Target, 3-hydroxybutyryl-CoA dehydrogenase from Gammaproteobacteria (possibly a single domain): MAESNAAIQSAAIIGAGTMGRGIAYLFAQKGIRTVLYNRNGNTLNQAREYIAQDLNKKVEQGKIALQDKGAVLANLMFTSVFEAIADSELVIETIAEQEQTKLEVLAAIAAVVKPEHADRHQYLLTVA

Starting design, a 65-residue minibinder: EIKIKYLKVKNKKDVENIKGEDIVILDIKKGGKSLKEIVDFILEIKEIVKKKSGKKQVYIVINEQ

Here is the predicted structure of the unmutated complex.
């Protein structure tokens, strides 16, 4: 098939702040099934409301059809369940600063790579 | 043991030599780029990594600096 290598079918965004929700919104508009993950449910609700409001504005302005809004929203999954990111082709972390500890980064990756071994794992990190 | 490689990526050339790591984390600086520019860059990088290495999953960290 012509698009087997041309398009990303799935993505996961870790962090639902301004950057993360913006990226998720752009991916959803491109037709990519996108999981937007955040530990804090209030942040997820704010992201959902932001995207819905922007889509509503575009429908009111005649820039997109109502069914286009529905299609974009159907591409988004808002969740506080970290394991939902496991099968995405692309995982993007948007937590901006280097405040993330080595252990937090490794734990996030372990949950994605080997879910059944998440409680018994050893990692070797090489920084280039 | 899982081998993880963390790479700072400024341009597409930085990912052309990715090969046999179990996991590759790509650190991309946002800088003055718009979100659209970052998304476009990420999609280009994902295509390169998939084409050269066959990896199904790519992990990206975006720095706001």
């Amino acid at each position: 098939m012509a698009e087997s290598n041309a398009a990303i079918q799935s993505a996961a965004i870790i962090g639902a702040g301004t950057m993360g929700r913006g990226i998720a919104y752009l991916f959803a508009q491109k037709g990519i099934r996108t999981v937007l993950y955040n530990r804090n449910g209030n942040t997820l609700n704010q992201a959902r409301e932001y995207i819905a409001q922007d889509l509503n504005k575009k429908v009111e302005q005649g820039k997109i059809a109502l069914q286009d809004k529905g299609a974009v929203l159907a591409n988004l999954m808002f969740t506080s369940v970290f394991e939902a990111i496991a099968d995405s082709e692309l995982v993007i972390e948007t937590i901006a600063e280097q405040e993330q500890t080595k252990l937090e980064v490794l734990a996030a990756i372990a949950a994605v790579v080997k879910p059944e071994h998440a409680d018994r794992h050893q990692y070797l990190l090489t920084v280039a | 043991e899982i081998k993880i490689k963390y790479l700072k990526v400024k341009n597409k050339k930085d990912v052309e030599n990715i090969k046999g790591e179990d996991i590759v984390i790509l650190d991309i600086k946002k800088g003055g780029k718009s979100l659209k520019e970052i998304v476009d860059f990420i999609l280009e990088i994902k295509e390169i990594v998939k084409k050269k290495s066959g990896k199904k999953q790519v992990y990206i960290v975006i720095n706001e600096q």

The site comprises two target strands, Leu90–Ile95 and Gln122–Ala128, and the helices beside them. The binder's first strand pairs with the target's Gln122–Ala128 strand, and its third with the Leu90–Ile95 strand. Its second strand lies against target Ile109, and its helix covers a largely hydrophobic target surface that includes Ile23, Leu26 and Phe27.

All structures and binding effects described here come from a computational model, with none measured experimentally. Every swap is made in the binder, and each variant is compared with its parent, the best design up to that point.

## Variant 1

With Glu1 to Arg and Lys30 to Arg, predicted binding is unchanged. At the binder's N-terminus, Arg1 keeps the contact with target Leu124 and adds target Gln122. In a binder loop, Arg30 rests on target Met19 as the lysine does. The charge reversal at the terminus appears to matter little, and neither swap is kept.

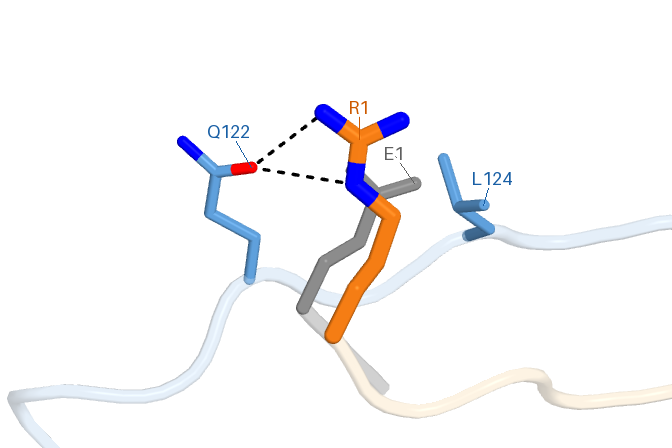
Glu1 to Arg beside target Gln122 and Leu124, with the old side chain in gray, the new one in orange and target residues in blue. Dashes in these pictures mark polar contacts in a single prediction; the description keeps to bonds found in a majority of the models.

## Variant 2

Gln57 to Ile and Asn63 to His give a design that ranks level with the parent. The loop residue Gln57 hydrogen-bonds to the backbone of target Ala86 and Ser88, whereas isoleucine only grazes target Glu89. On the third strand, His63 makes faint contact with target Met19, Ile95 and Glu97, where asparagine has no stable partner. The lost bonds seem dispensable, but the parent is retained.

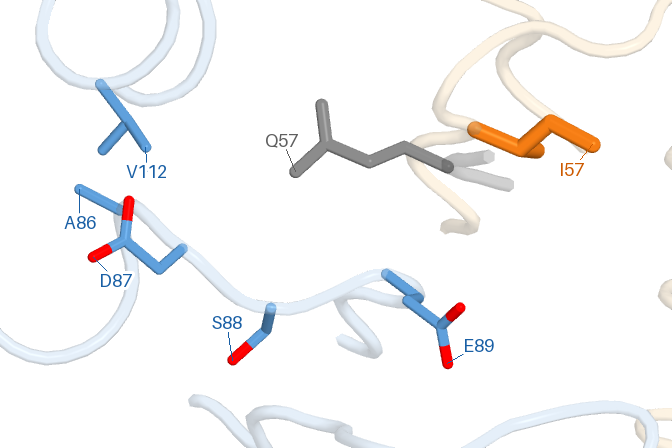
Gln57 to Ile near target Ala86, Ser88 and Glu89.

## Variant 3

For Lys30 to Leu with Ile60 to Leu, the predicted effect is negative. The binder moves, and residue 30 leaves target Met19 for Val127. Leu60 still touches target Leu90, but its backbone pairs with target Leu124 and Leu125 in place of Val91 and Glu93. Binder Val58 and Tyr59 also lose their hold on target Val91. Disrupted strand pairing is a likely cause, though either swap could be responsible, and both are dropped.

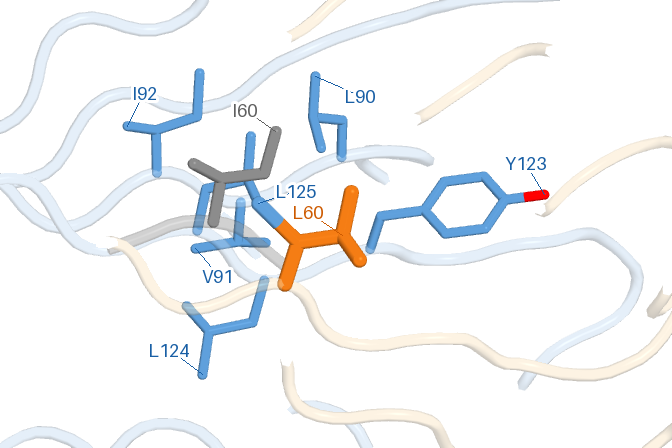
Ile60 to Leu with target Leu90, Val91, Leu124 and Leu125.

## Variant 4

The combination of Tyr6 to Val, Val61 to Ile and Ile62 to Ser ranks worse. The pose changes, and Val6 loses the first strand's backbone bonds to target Thr126 and Ala128. On the third strand, the small, polar Ser62 gives up packing against target Met19 and Ile92 and the backbone bond to Glu93. Residue 61 stays marginal. Losses on both strands plausibly explain the result, and the parent stands.

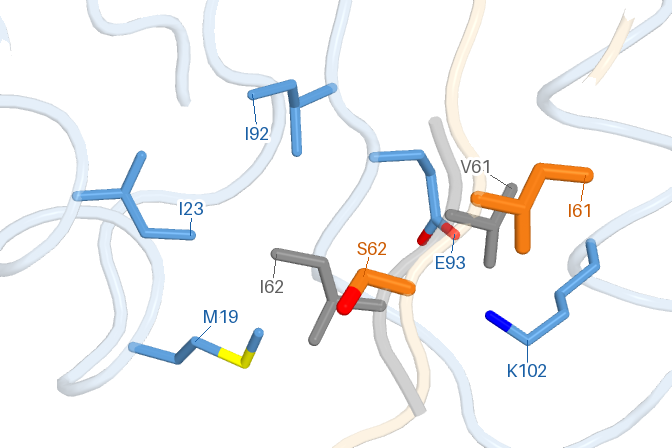
Ile62 to Ser and Val61 to Ile near target Met19, Ile92 and Glu93.

## Variant 5

Ile2 to Asn, Gln57 to Tyr and Val58 to Tyr together reduce predicted binding. In a displaced pose, Asn2 loses the backbone bonds to target Gln122 and Leu124 and the packing on Tyr123. Tyr57 moves to target Gln122, while Tyr58 no longer pairs with target Glu89 and Val91. Small hydrophobic residues may suit positions 2 and 58 better, although neither swap is isolated. None is kept.

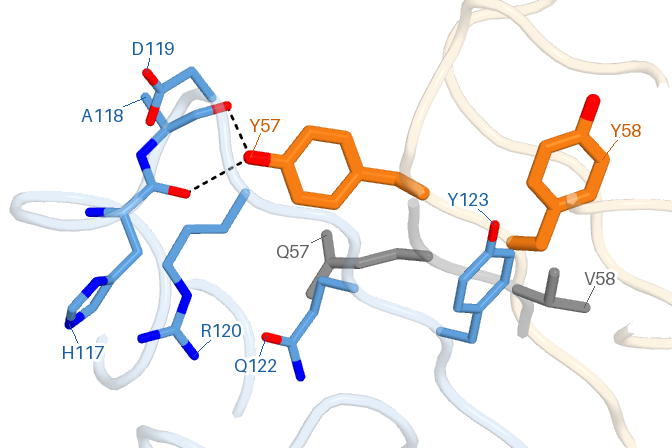
Gln57 to Tyr and Val58 to Tyr near target Gln122 and Tyr123, with the old binder superimposed on the new pose.

## Variant 6

Gln57 to Thr alone has a neutral predicted effect. The shorter side chain gives up the hydrogen bonds to the target backbone and only brushes target Ser88, Glu89 and Val91. Binder Lys5 and Leu43 pick up target Thr126 and Ile32, respectively. Glutamine again appears replaceable here, but it stays.

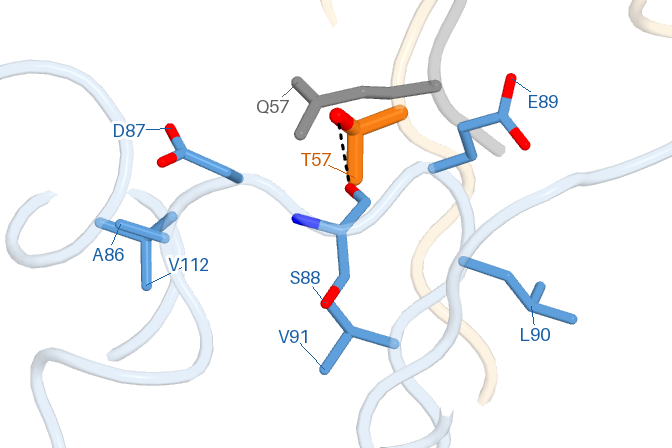
Gln57 to Thr near target Ser88, Glu89 and Val91.

## Variant 7

With Glu1 to Val, Ile25 to Gly and Leu43 to His, the design ranks far worse. The model cannot place it reliably, so only the parent's contacts can be read. There, Glu1 touches target Leu124, second-strand Ile25 meets target Ile109, and helical Leu43 sits against target Ile8, Phe27 and Lys30. Removing one hydrophobic side chain and making another polar could undermine both interface and fold. The swaps are discarded.

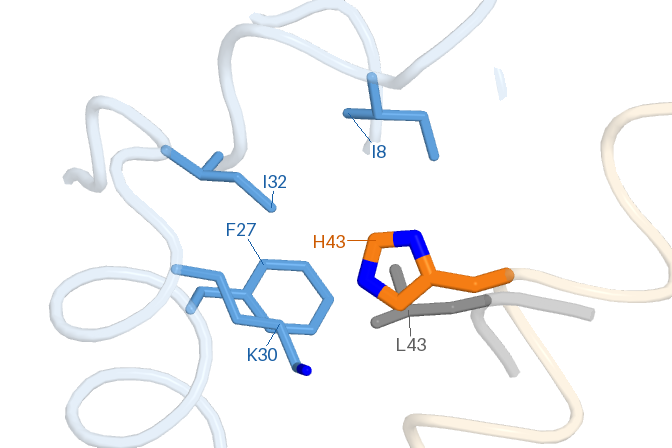
Leu43 to His with target Ile8, Phe27, Lys30 and Ile32.

## Variant 8

Gln57 to Met with Tyr59 to Phe leaves predicted affinity about the same. Met57 makes only light contact around target Ala86–Val91. On the third strand, Phe59 keeps target Val91 and adds Ile109, suggesting that the ring serves here without its hydroxyl. The parent is retained.

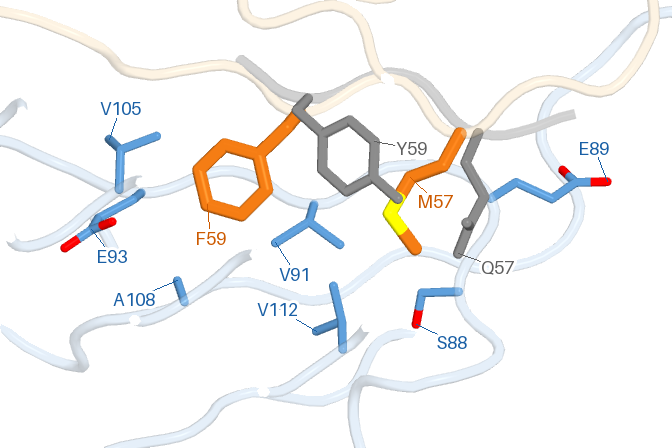
Tyr59 to Phe and Gln57 to Met near target Ser88, Glu89 and Val91.

## Variant 9

When Gln57 to Glu is paired with Gln65 to Glu, predicted affinity decreases. Glu57 trades the bonds to the target backbone for a hydrogen bond to target His117. The C-terminal Glu65 loses a slight contact with target Glu97, and binder Ile42 leaves target Leu90. Since uncharged replacements at 57 can be tolerated, repulsion by target Glu89 or Glu97 is a plausible cause. Both swaps are dropped.

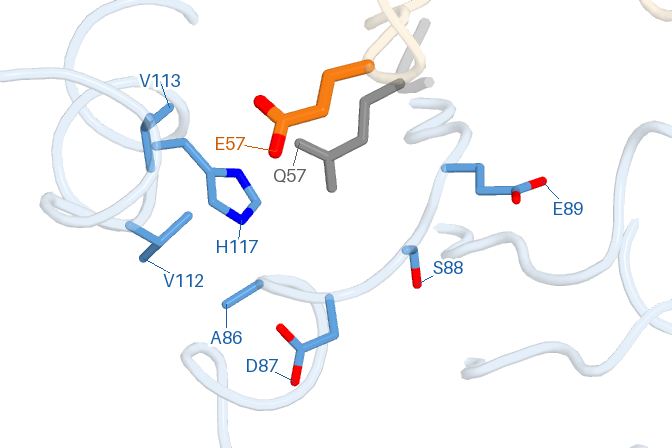
Gln57 to Glu near target Ala86, Ser88, Glu89 and His117.

## Variant 10

Ile25 to Pro is inferior by the score. The binder shifts, and residue 25 contacts target Leu106 instead of Ile109. New packing by binder Ile2, Ile4 and Leu43 does not make up the difference. Proline lacks a backbone NH and fits strands poorly, so it may distort the second strand as well as remove useful bulk. Ile25 stays.

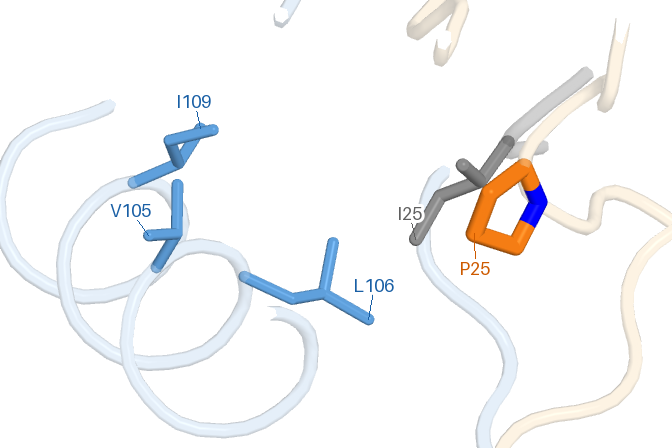
Ile25 to Pro with target Val105, Leu106 and Ile109.

## Variant 11

Ile62 to Leu improves predicted binding. Both residues pack against target Met19 and Ile92 and form a backbone bond with target Glu93, so the contacts do not explain the gain. Leucine branches farther from the backbone and may simply fit this hydrophobic spot more closely. This variant becomes the parent.

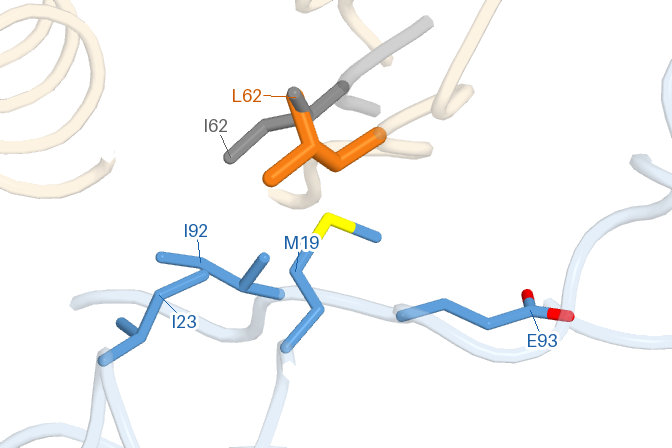
Ile62 to Leu with target Met19, Ile23, Ile92 and Glu93.

## Variant 12

For Glu1 to Met with Asn63 to Tyr, the predicted effect is positive. Met1 keeps target Leu124 and adds Gln122. Tyr63 lies along the target's Ala96–Glu99 loop, which asparagine hardly reaches. Binder Lys8 gains a salt bridge to target Glu99 and Val61 meets target Gln100, while binder Tyr6 and Ile23 lose some packing. The broad aromatic ring is the likelier contributor, since arginine at position 1 made the same contacts as methionine without benefit, but it is not tested alone. Both swaps carry forward.

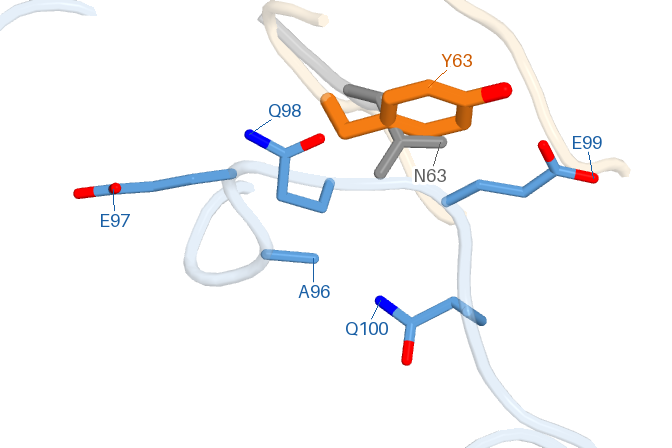
Asn63 to Tyr with target Ala96, Glu97, Gln98 and Glu99.

## Variant 13

Glu47 to Gln and Val61 to His produce no clear change in rank. Residue 47, on the binder helix, remains in slight contact with the target's N-terminal loop. His61 replaces packing on target Gln100 with hydrogen bonds to target Glu93 and Gln100, while binder Tyr63 loses target Ala96. The new bonds may only repay the cost of displacing water. Neither swap is kept.

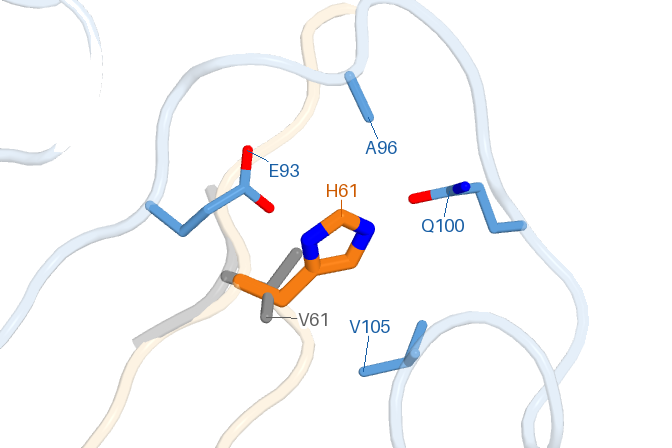
Val61 to His with target Glu93, Ala96 and Gln100.

## Variant 14

With Lys46 to Ala, Ile60 to Val and Val61 to Arg, predicted affinity increases. On the helix, Ala46 meets hydrophobic target Ile8 and Leu90, where lysine lay against Glu89. Val60 keeps its backbone pairing and target Ile92 but releases Leu90. Arg61 leaves target Gln100, forms a salt bridge with Glu93 and packs on Ile95 and Ala108.

Binder Tyr6 now hydrogen-bonds to target Gln100, while Lys8 loses its bridge to target Glu99. Charge pairing at 61 and a closer fit around target Leu90 could both contribute, and their shares cannot be separated. All three swaps enter the parent.

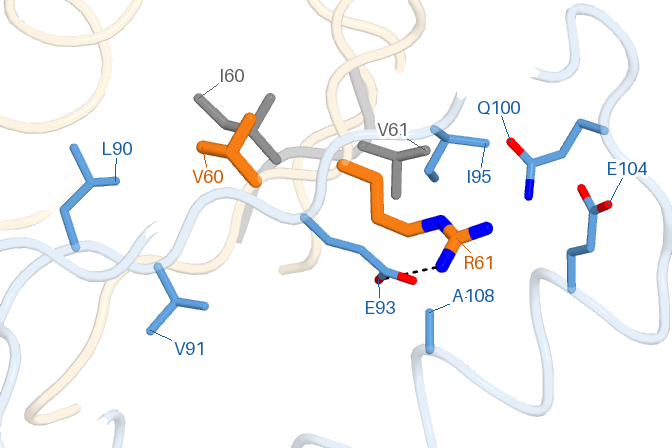
Ile60 to Val and Val61 to Arg with target Leu90, Glu93, Ile95 and Ala108.

## Variant 15

After Ile2 to Val, predicted binding is essentially unchanged. Valine preserves the first strand's packing on target His121 and Tyr123 and its backbone bonds to Gln122 and Leu124. The extra carbon of isoleucine seems to add little, and the parent stands.

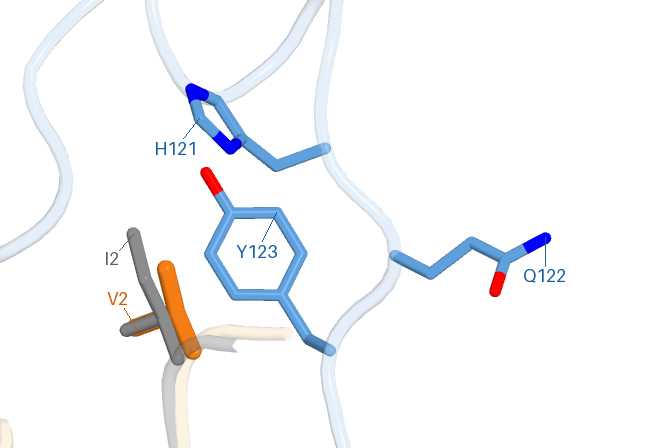
Ile2 to Val with target His121, Gln122 and Tyr123.

## Variant 16

A design carrying Glu21 to Pro, Lys33 to Arg and Val58 to Pro ranks worse. Loop positions 21 and 33 have no lasting target contact before or after. Pro58 keeps target Leu90 and the bond to Val91 but loses the backbone bond to Glu89, consistent with its missing NH. Binder Lys8 also unpairs from target Ala128, although Arg61 gains a bridge to target Glu104. Weaker strand pairing is the probable cause, and the swaps are dropped.

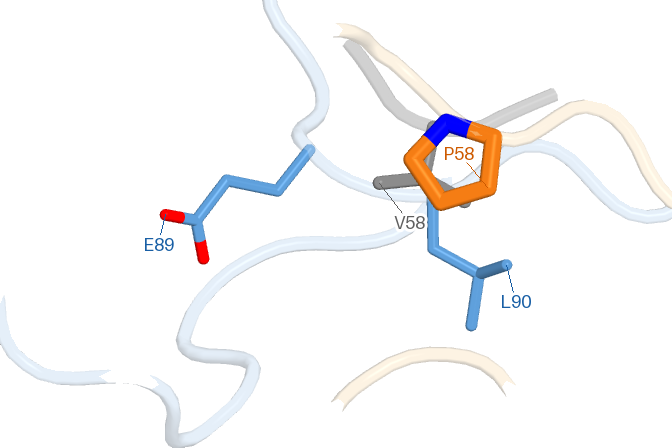
Val58 to Pro beside target Glu89 and Leu90.

## Variant 17

Ile4 to Leu with Lys56 to Arg ranks about the same as the parent. Leu4 retains target Ile109 and the backbone bond to Leu124, but loses Tyr123, Leu125 and the bond to Thr126. Binder Ile2 and Lys8 also lose backbone bonds, and Arg56 gives up slight loop contacts. The contacts do not explain why these losses cost so little. The parent is retained.

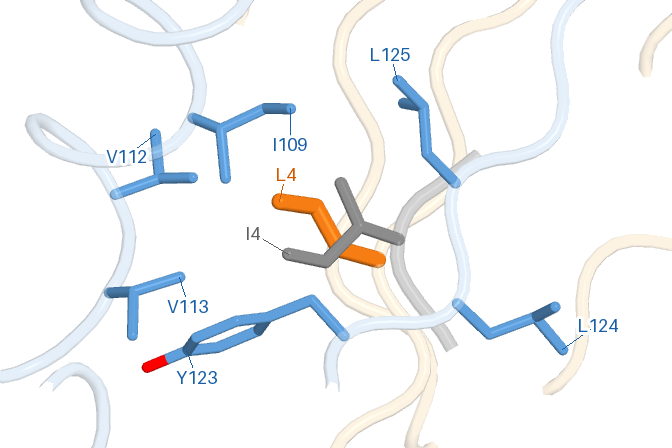
Ile4 to Leu with target Ile109, Tyr123, Leu124 and Leu125.

## Variant 18

Lys8 to Ala, Lys30 to Glu and Leu62 to Ala together cause a large drop in predicted affinity. The binder is repositioned: Ala8 loses the backbone bond to target Ala128, and Glu30 drifts from the edge of target Met19 toward Ala128. Ala62 abandons target Met19, Ile92 and the bond to Ile95, and touches Val127 instead. As with serine, a small residue at 62 probably leaves hydrophobic surface uncovered, though the other swaps may contribute. None is kept.

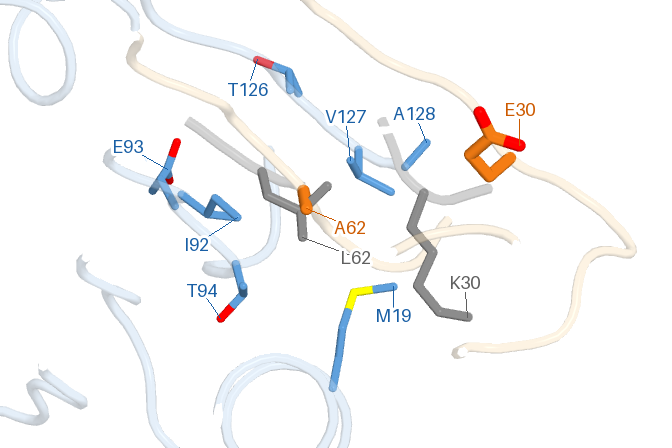
Leu62 to Ala and Lys30 to Glu with target Met19, Ile92, Val127 and Ala128.

## Final design

The best design overall is variant 14: MIKIKYLKVKNKKDVENIKGEDIVILDIKKGGKSLKEIVDFILEIAEIVKKKSGKKQVYVRLYEQ

It carries Glu1 to Met, Lys46 to Ala, Ile60 to Val, Val61 to Arg, Ile62 to Leu and Asn63 to Tyr. It ranks far better than the starting design, and its interface is predicted with confidence.

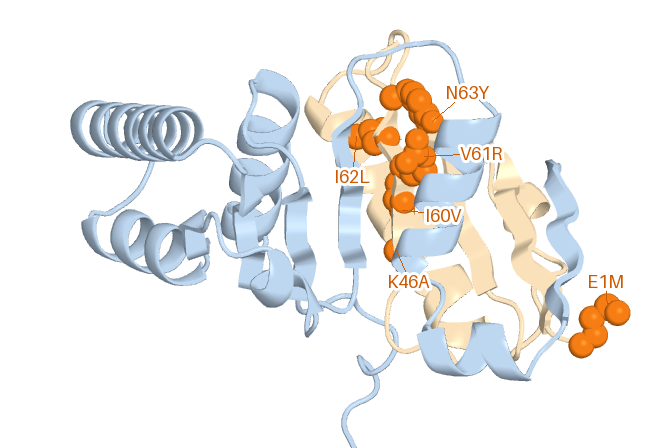
The final complex, with the target in pale blue, the binder in pale orange and side chains that differ from the start as orange spheres.

## What the target wants

The predictions favor a binder that pairs with both target strands. Binder positions 2, 4, 6 and 8 follow target Gln122–Ala128, and positions 58, 60 and 62 follow target Glu89–Ile95. Aliphatic side chains suit 2, 4, 58, 60 and 62, with Tyr6 adding a hydrogen bond to target Gln100. The clearest single preference is leucine at 62, against target Met19 and Ile92.

Hydrophobic packing by binder Ile25 on target Ile109, and by binder Leu35, Val39, Ile42 and Leu43 around target Ile23, Leu26, Phe27 and Leu90, completes the core. Beside it, the predictions favor arginine at 61 facing target Glu93, tyrosine at 63 along the target's Ala96–Gln100 loop, and alanine at 46, although each was introduced with other swaps. Positions 1 and 57 accept several kinds of side chain, and either tyrosine or phenylalanine serves at 59.

The predictions disfavor proline in the strands, most directly at 25. On the evidence of combined swaps, they also argue against small residues at 62, glycine at 25, polar residues at 2 and 43, tyrosine at 58, and added negative charge near target Glu89 and Glu97.